A phenylalanine on a helix of the target, a DUF1330 domain-containing protein, lay where both chains of an antibody Fv met it, with hydrophobic surface to one side and charged residues further along the helix. All structures and outcomes here were computed rather than measured, and the predictions may be mistaken.

Target: MKGYLVLDFSITDFNVFKEYIEKIPQFIHQHGGKYIVQGVVPETMEGDWSPERLVILEFPSPEKAKAFLKDPDAQPLFAIRHDSTKSQLILLKDATRALQYYRDQPVT

Starting Fv: VH: QVQLQESGAGLVKPSETLSLTCGVAGGSIEFKTWSWIRQPPGKGLEWIGEIYPYKIIVYNPSLKSRVTISVDTSKSQFSLKLSSVTAADTAVYYCARGSFTMKPSSYFAYWGQGTLVTVSS VL: DIQMTQSPSILSASVGDRVTITCRASQSVGNKLAWYQQKPGKAPTLVIYDATKLQSGVPSRFSGTESGTEFTLTISSLQPDDFATYYCQQDKSTPLTFGQGTKLEIK

Predicted structure:
Amino acid sequence: MKGYLVLDFSITDFNVFKEYIEKIPQFIHQHGGKYIVQGVVPETMEGDWSPERLVILEFPSPEKAKAFLKDPDAQPLFAIRHDSTKSQLILLKDATRALQYYRDQPVT
Amino acid sequence: QVQLQESGAGLVKPSETLSLTCGVAGGSIEFKTWSWIRQPPGKGLEWIGEIYPYKIIVYNPSLKSRVTISVDTSKSQFSLKLSSVTAADTAVYYCARGSFTMKPSSYFAYWGQGTLVTVSS
Amino acid sequence: DIQMTQSPSILSASVGDRVTITCRASQSVGNKLAWYQQKPGKAPTLVIYDATKLQSGVPSRFSGTESGTEFTLTISSLQPDDFATYYCQQDKSTPLTFGQGTKLEIK
Repeated sequence: MKGYLVLDFSITDFNVFKEYIEKIPQFIHQHGGKYIVQGVVPETMEGDWSPERLVILEFPSPEKAKAFLKDPDAQPLFAIRHDSTKSQLILLKDATRALQYYRDQPVT
Repeated sequence: QVQLQESGAGLVKPSETLSLTCGVAGGSIEFKTWSWIRQPPGKGLEWIGEIYPYKIIVYNPSLKSRVTISVDTSKSQFSLKLSSVTAADTAVYYCARGSFTMKPSSYFAYWGQGTLVTVSS
Repeated sequence: DIQMTQSPSILSASVGDRVTITCRASQSVGNKLAWYQQKPGKAPTLVIYDATKLQSGVPSRFSGTESGTEFTLTISSLQPDDFATYYCQQDKSTPLTFGQGTKLEIK
């Protein structure tokens, strides 16, 4: 089961944020993560959601994604991101197996 | 090793658009900083702008109204357009990349050879 | 904008000399300072990054120091290959800015 981190962000102070984008990839790598979507400007196809930029990271497991977020050495960089962006971050799990299990089992 | 090569017209008429492309070989274009830097003959270096990771593009405010930098990851290329040129835009134009050793950087470890662009009637 | 001021503008020296080039930032840049060497008709090459760290392939006679907003590039024993123009560059804040250059000439 893979874990996916989805970051929706807009930059409020680039000179502060710059340190984050320069240094965070090494921490992503150390926890086995890789970029699936690399900070692109998404096109809105429906509704009012209009993010300025999206990042999607894939990790070998949800536990690896959470370990990345809790890495003590990365905390100063997360603080930089919080101070220099308006951002929201969610974790997604590959639900394919869970969906099949739910469909095959009666309500408990 | 990464190799950079500038290409484009070496002569541009006043008021027209200067257009250059930098080809990137021997490495990934992603997760690096990519820059355009110019040097008028006999003078110092001027940073024009650059692409940071996440395709964030930042320009020198002195040129911001006239400059566009773009990237084409499928062709491993990035480009410079400078509009409304004058004789003051005559310079050697360099493309450059920052060093990457688990620490992304804007330091320019790799440079193209440079291309002279002359603005003249 | 952070202004970078180099001194001297021109430095004459002989093979074997110890030379020092100074770069001063108009405000703090931390260690976000690089030094480049440029020979006539060629692109610049990176010598020092993060104020004090030697780029791969650069001879150990080159060194950099940092003290507040003042940075130095030192060549401990000049070789013929070292006669060139040297630039400092700050990477703390956009726009990225270079010093005006120091031409190191043979005496």

The prefixes H: and L: mark the antibody's heavy and light chains, and target residues have no prefix. Numbering runs sequentially along each chain and follows no antibody scheme. Each variant was built on the current lead, initially the starting Fv, and compared with it.

H:p.Ile56Asp replaced a CDR-H2 isoleucine that rested against Ile11, Phe14, Phe17 and Arg53. Predicted binding was weaker. The variant could not be placed reliably on the target. Burying a carboxylate among nonpolar side chains probably cost more than any attraction to Arg53 could repay.

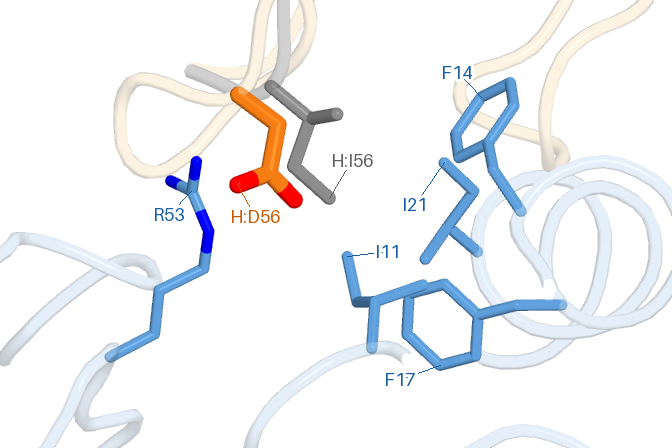
H:p.Ile56Asp is overlaid on the earlier pose near Ile11, Phe14, Phe17, Ile21 and Arg53, with the old side chain gray, the new one orange and target residues blue. Throughout, dashed lines are the polar contacts of just the one model drawn; the text goes by what most predictions agree on, which may be fewer bonds.

In CDR-H3, H:p.Ser106Gly removed a serine that hydrogen-bonded to Glu22. Predicted affinity was about the same, and serine was kept. Glycine only grazed Glu22, while CDR-H2 gained some contacts and lost others. The hydrogen bond therefore seemed dispensable.

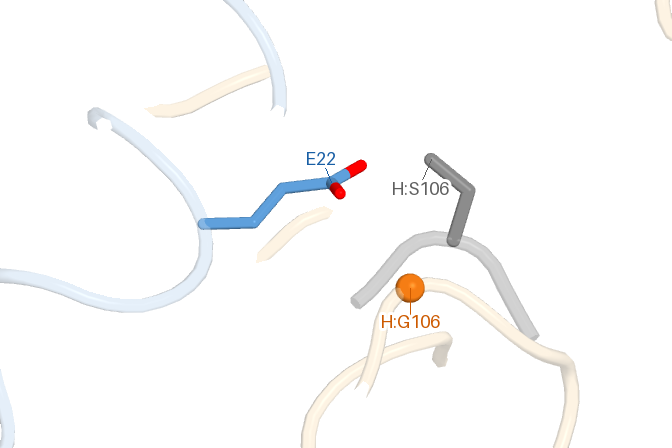
H:p.Ser106Gly is shown beside Glu22, with the old binder overlaid on the new pose.

H:p.Tyr52Asp took away a CDR-H2 ring that lay across Phe14, Lys18 and Ile21. The mutation was predicted to weaken binding, and no dependable pose emerged. Aspartate could in principle pair with Lys18, but it was probably too small and polar to cover this face of the helix.

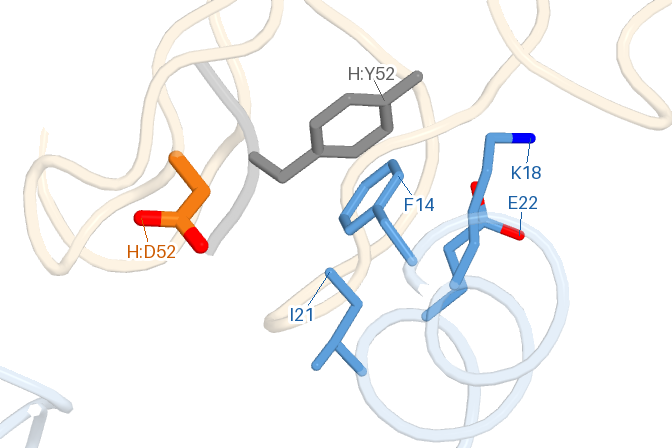
H:p.Tyr52Asp is overlaid on the earlier pose with Phe14, Lys18, Ile21 and Glu22.

L:p.Ser93Asn changed a CDR-L3 serine that formed a hydrogen bond with Asn15. Predicted binding was stronger, and this variant became the current lead. The asparagine lay against Asn15 without that hydrogen bond, suggesting that a somewhat larger polar side chain fitted the surface better.

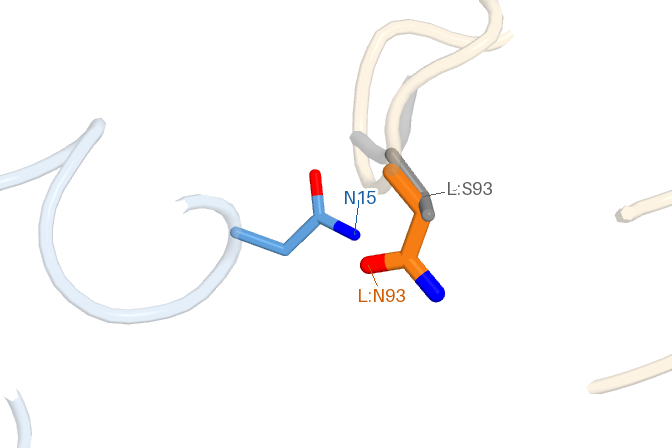
L:p.Ser93Asn is shown next to Asn15.

At the same position, L:p.Asn93Asp turned the amide touching Asn15 into a carboxylate. Predicted affinity hardly moved, so asparagine stayed. Aspartate made the same contact, which implied that size and shape mattered more here than charge.

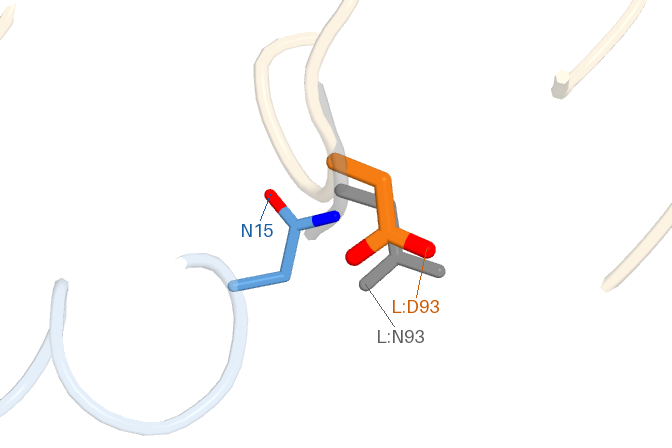
L:p.Asn93Asp is shown next to Asn15.

H:p.Lys55Trp + H:p.Ile56Asp altered neighbours in CDR-H2. The lysine had only brushed Gln38 and Arg53, whereas the isoleucine sat on Ile11, Phe14, Phe17 and Arg53. Predicted binding was far weaker, with no reliable complex to inspect. The aspartate had been unfavorable alone and probably contributed, but the tryptophan's share was unknown.

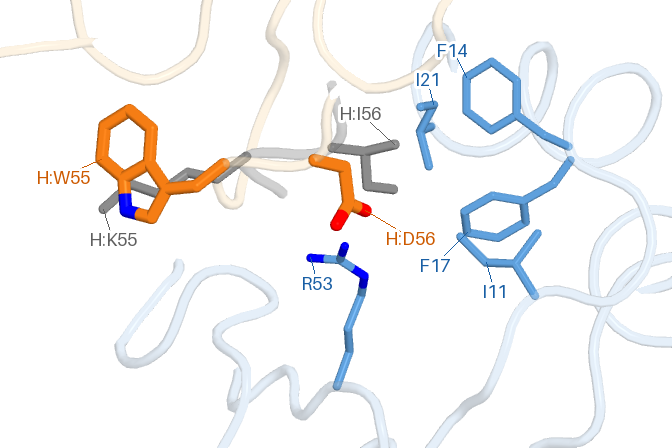
H:p.Lys55Trp + H:p.Ile56Asp is overlaid on the earlier pose near Ile11, Phe14, Phe17 and Arg53.

L:p.Thr94Gln replaced a CDR-L3 threonine that touched Phe14 and held Asn15 through backbone and side-chain hydrogen bonds. Predicted affinity was much lower, and the binding geometry was uncertain. Glutamine is also polar, but its longer side chain likely could not reproduce threonine's close fit.

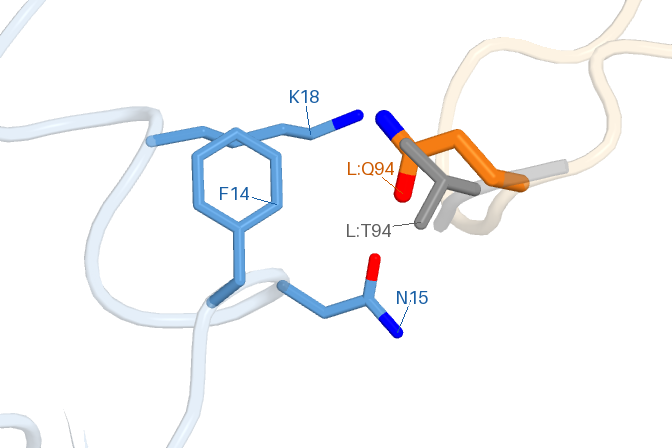
L:p.Thr94Gln is shown with Phe14, Asn15 and Lys18.

H:p.Ser106Arg put a long, positive side chain where serine, in the current lead, made only glancing contact with Lys18 and Glu22. It was predicted to weaken binding greatly, and the model settled on no convincing pose. Since glycine had been tolerated, crowding or repulsion from Lys18 was a likelier cause than loss of the hydroxyl.

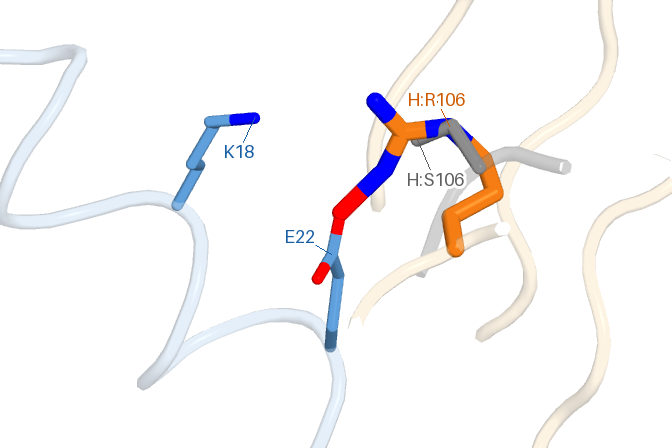
H:p.Ser106Arg is shown with Lys18 and Glu22.

H:p.Ile56Asp + H:p.Phe100Arg placed charges at two hydrophobic positions. The isoleucine had covered Ile11, Phe14, Phe17 and Arg53, and the CDR-H3 phenylalanine had lain along Ile21, Glu22 and Pro25. Predicted binding was much weaker, and new contacts could not be assigned. Lost nonpolar packing was a plausible cause, although the arginine's effect was not isolated.

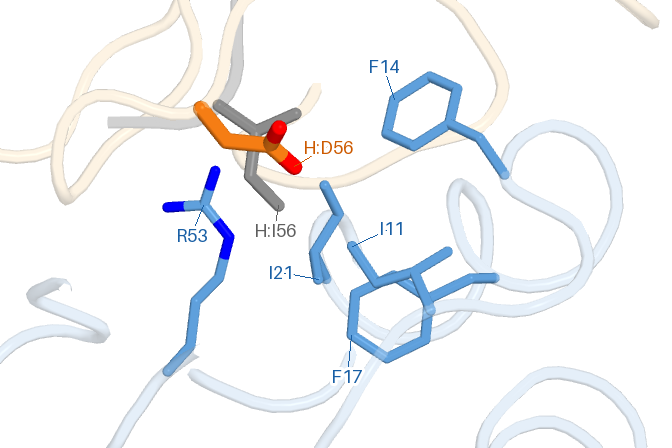
H:p.Ile56Asp from this pair is overlaid on the earlier pose near Ile11, Phe14, Phe17, Ile21 and Arg53.

H:p.Gly98Lys added a side chain at a CDR-H3 position with no consistent target contact. Predicted affinity was far higher, making this the current lead. The lysine formed a salt bridge with Glu22, despite lying near the like charge of Lys18. H:Thr33 also gained a hydrogen bond to Glu22, and H:Phe31 reached Pro25 and His29, while some packing on Ile11, Phe14 and Phe17 was lost. Better pairing of Glu22 probably drove the gain, perhaps helped by the wider shift in contacts.

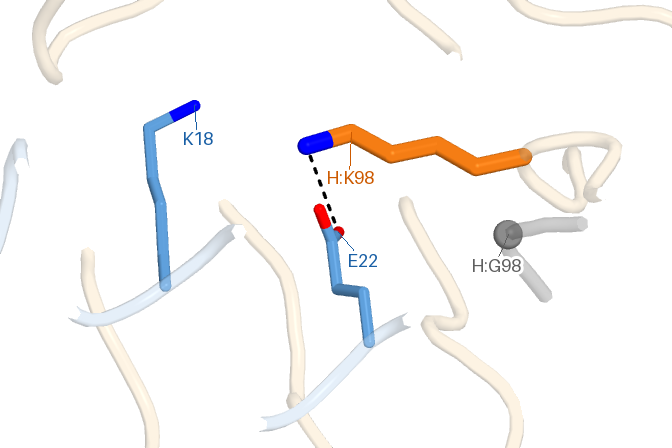
H:p.Gly98Lys is shown with Lys18 and Glu22.

H:p.Tyr52Asp was then made in this background, where the ring touched Glu22 as well as Phe14, Lys18 and Ile21. Predicted binding was far weaker, again without a trustworthy pose. The added lysine apparently could not make up for losing the ring's broad contact with the helix.

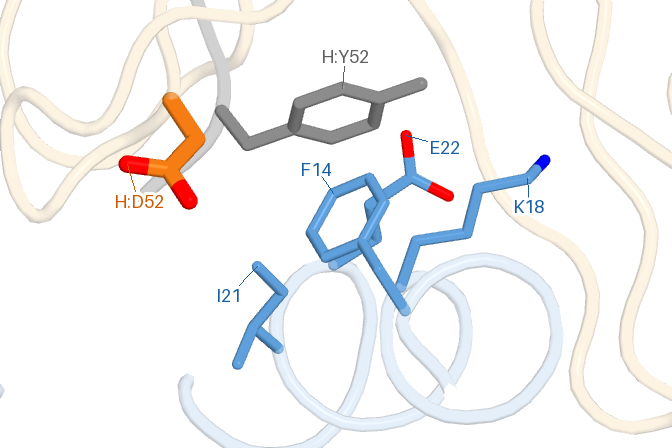
H:p.Tyr52Asp is overlaid on the earlier pose beside Phe14, Lys18, Ile21 and Glu22.

H:p.Pro104Thr + L:p.Asp91Ala changed both CDR3 loops. The proline had skimmed Glu19 and Lys23. The aspartate had made a salt bridge and a backbone hydrogen bond with Lys18, but sat near the negative Glu22. Together the mutations were predicted to strengthen binding, and both entered the current lead.

The threonine made a backbone hydrogen bond with Lys23, and the alanine kept the one with Lys18. H:Met102 gained packing against Lys23, and L:Lys92 gained a backbone hydrogen bond with Lys18. H:Glu50 no longer lay close to Glu22, though L:Lys32 lost a salt bridge with Glu19. Less repulsion around Glu22 and the added hydrogen bonds may have outweighed the lost salt bridges, but neither mutation could be credited alone.

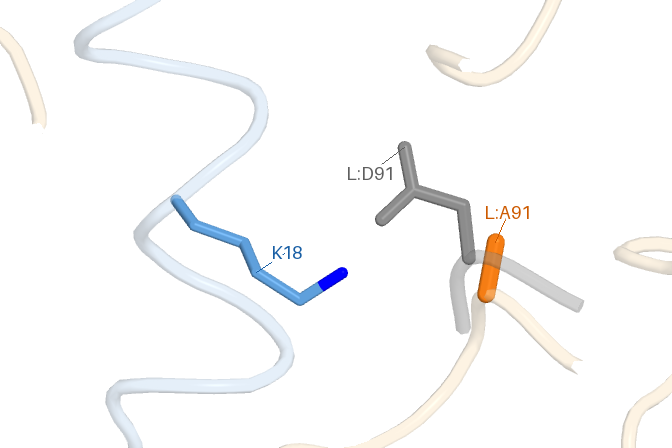
L:p.Asp91Ala from this pair is shown beside Lys18.

L:p.Asn93Phe + L:p.Thr94Lys replaced the asparagine resting on Asn15 and the threonine hydrogen-bonded to it. The pair gave much lower predicted affinity and no reliable placement. As with glutamine at L:Thr94, larger side chains probably disturbed the close approach to Asn15, though either mutation could have been responsible.

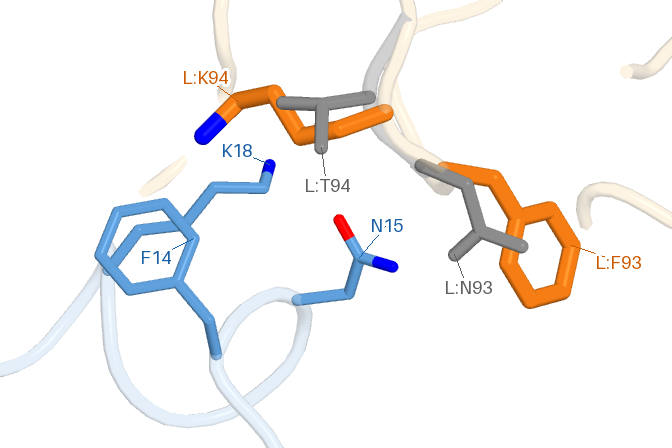
L:p.Asn93Phe + L:p.Thr94Lys is overlaid on the earlier pose with Phe14, Asn15 and Lys18.

H:p.Phe31Tyr added a hydroxyl to the CDR-H1 ring that contacted Pro25, His29, Tyr35 and Gln38. Predicted binding was essentially unchanged, and phenylalanine was retained. Tyrosine touched the same residues, so the shared ring appeared to do the work.

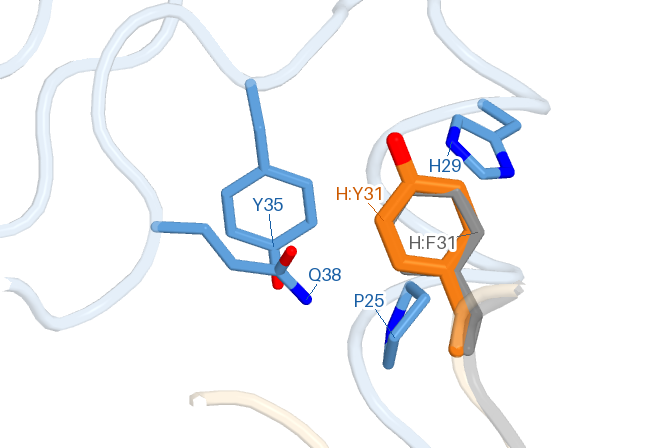
H:p.Phe31Tyr is shown among Pro25, His29, Tyr35 and Gln38.

H:p.Lys98Tyr + H:p.Phe100Asp altered two CDR-H3 residues. In the current lead, the lysine remained near Lys18 but no longer showed its salt bridge, and the phenylalanine lay against Glu22 and Lys23. Predicted binding was far weaker. Tyrosine scarcely reached Glu22, and aspartate found no steady partner. H:Met102 and H:Thr104 lost their backbone hydrogen bonds with Lys23, and the methionine left Gln26, although H:Ser105 gained a hydrogen bond to Lys23. A more negative loop probably suited Glu22 poorly, but that could not be separated from the lost packing.

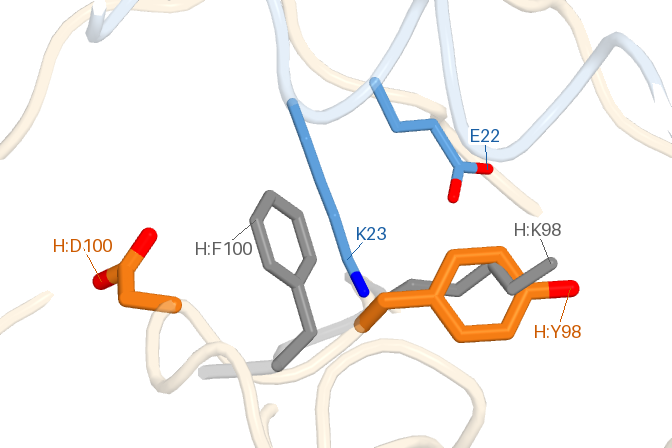
H:p.Lys98Tyr + H:p.Phe100Asp is shown with Glu22 and Lys23.

H:p.Tyr54Leu + H:p.Met102Ile introduced two branched aliphatic residues. The CDR-H2 tyrosine had contacted Phe9, Ile21, Tyr35, Gln38, Gly39 and Val55, with a hydrogen bond to Tyr35. The CDR-H3 methionine had touched Lys23, Gln26 and Phe27, with a backbone hydrogen bond to Lys23. Predicted affinity stayed about level, and the current lead stood. Leucine kept Ile21, Tyr35 and Gln38, isoleucine kept Gln26, Phe27 and the backbone bond, and H:Ile56 regained Phe17. The remaining hydrophobic contact seemed sufficient, though opposing effects might have cancelled.

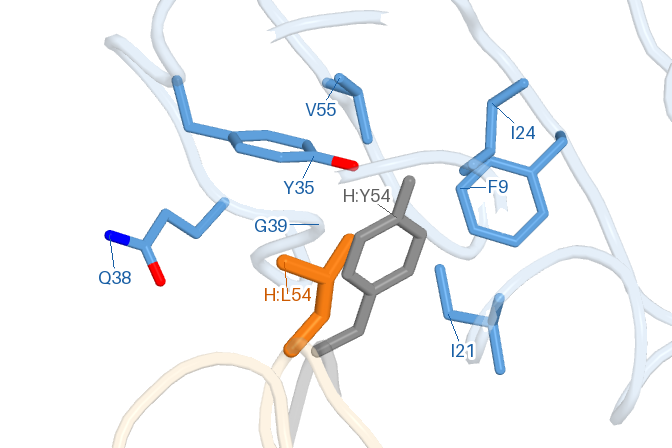
H:p.Tyr54Leu from this pair is shown with Phe9, Ile21, Ile24, Tyr35, Gln38, Gly39 and Val55.

The best design overall carried H:p.Gly98Lys + H:p.Pro104Thr + L:p.Asp91Ala + L:p.Ser93Asn. Its predicted binding was far stronger than that of the starting Fv, and its interface was modelled with confidence.

Final Fv: VH: QVQLQESGAGLVKPSETLSLTCGVAGGSIEFKTWSWIRQPPGKGLEWIGEIYPYKIIVYNPSLKSRVTISVDTSKSQFSLKLSSVTAADTAVYYCARKSFTMKTSSYFAYWGQGTLVTVSS VL: DIQMTQSPSILSASVGDRVTITCRASQSVGNKLAWYQQKPGKAPTLVIYDATKLQSGVPSRFSGTESGTEFTLTISSLQPDDFATYYCQQAKNTPLTFGQGTKLEIK

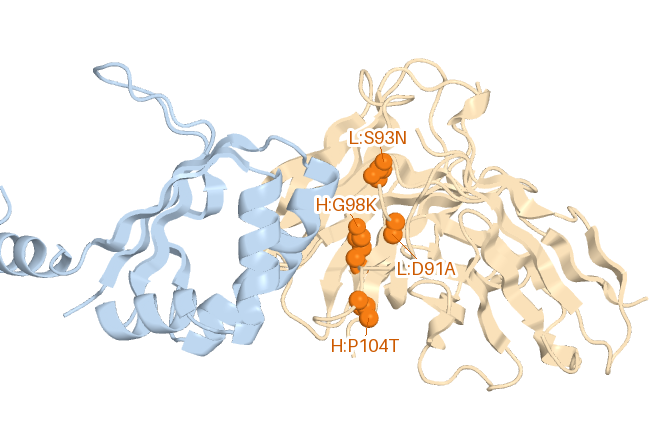
The whole final complex is shown with the target pale blue, the binder pale orange and the side chains that differ from the start as orange spheres.

The predictions favored hydrophobic cover over Phe14 and Ile21, supplied by the aromatic H:Tyr52 and the aliphatic H:Ile56. Toward Tyr35 and Gln38 there was some latitude: H:Phe31 accepted tyrosine, and H:Tyr54 accepted leucine when paired with isoleucine at H:Met102. Against Asn15, the favored residues were compact and polar, with asparagine or aspartate at light-chain position 93 followed by L:Thr94.

Around Glu22, the predictions favored a positive side chain at H:Lys98, which gave the largest gain even though its salt bridge did not persist, and a small one at H:Ser106. The neutral pair H:Thr104 and L:Ala91 was also favored, with backbone hydrogen bonds holding Lys23 and Lys18. The changes to avoid, by the same predictions, were aspartate at H:Tyr52 or H:Ile56, a long side chain at L:Thr94 and arginine at H:Ser106. Charge at H:Phe100 also looked unfavorable, although it was seen only alongside other mutations.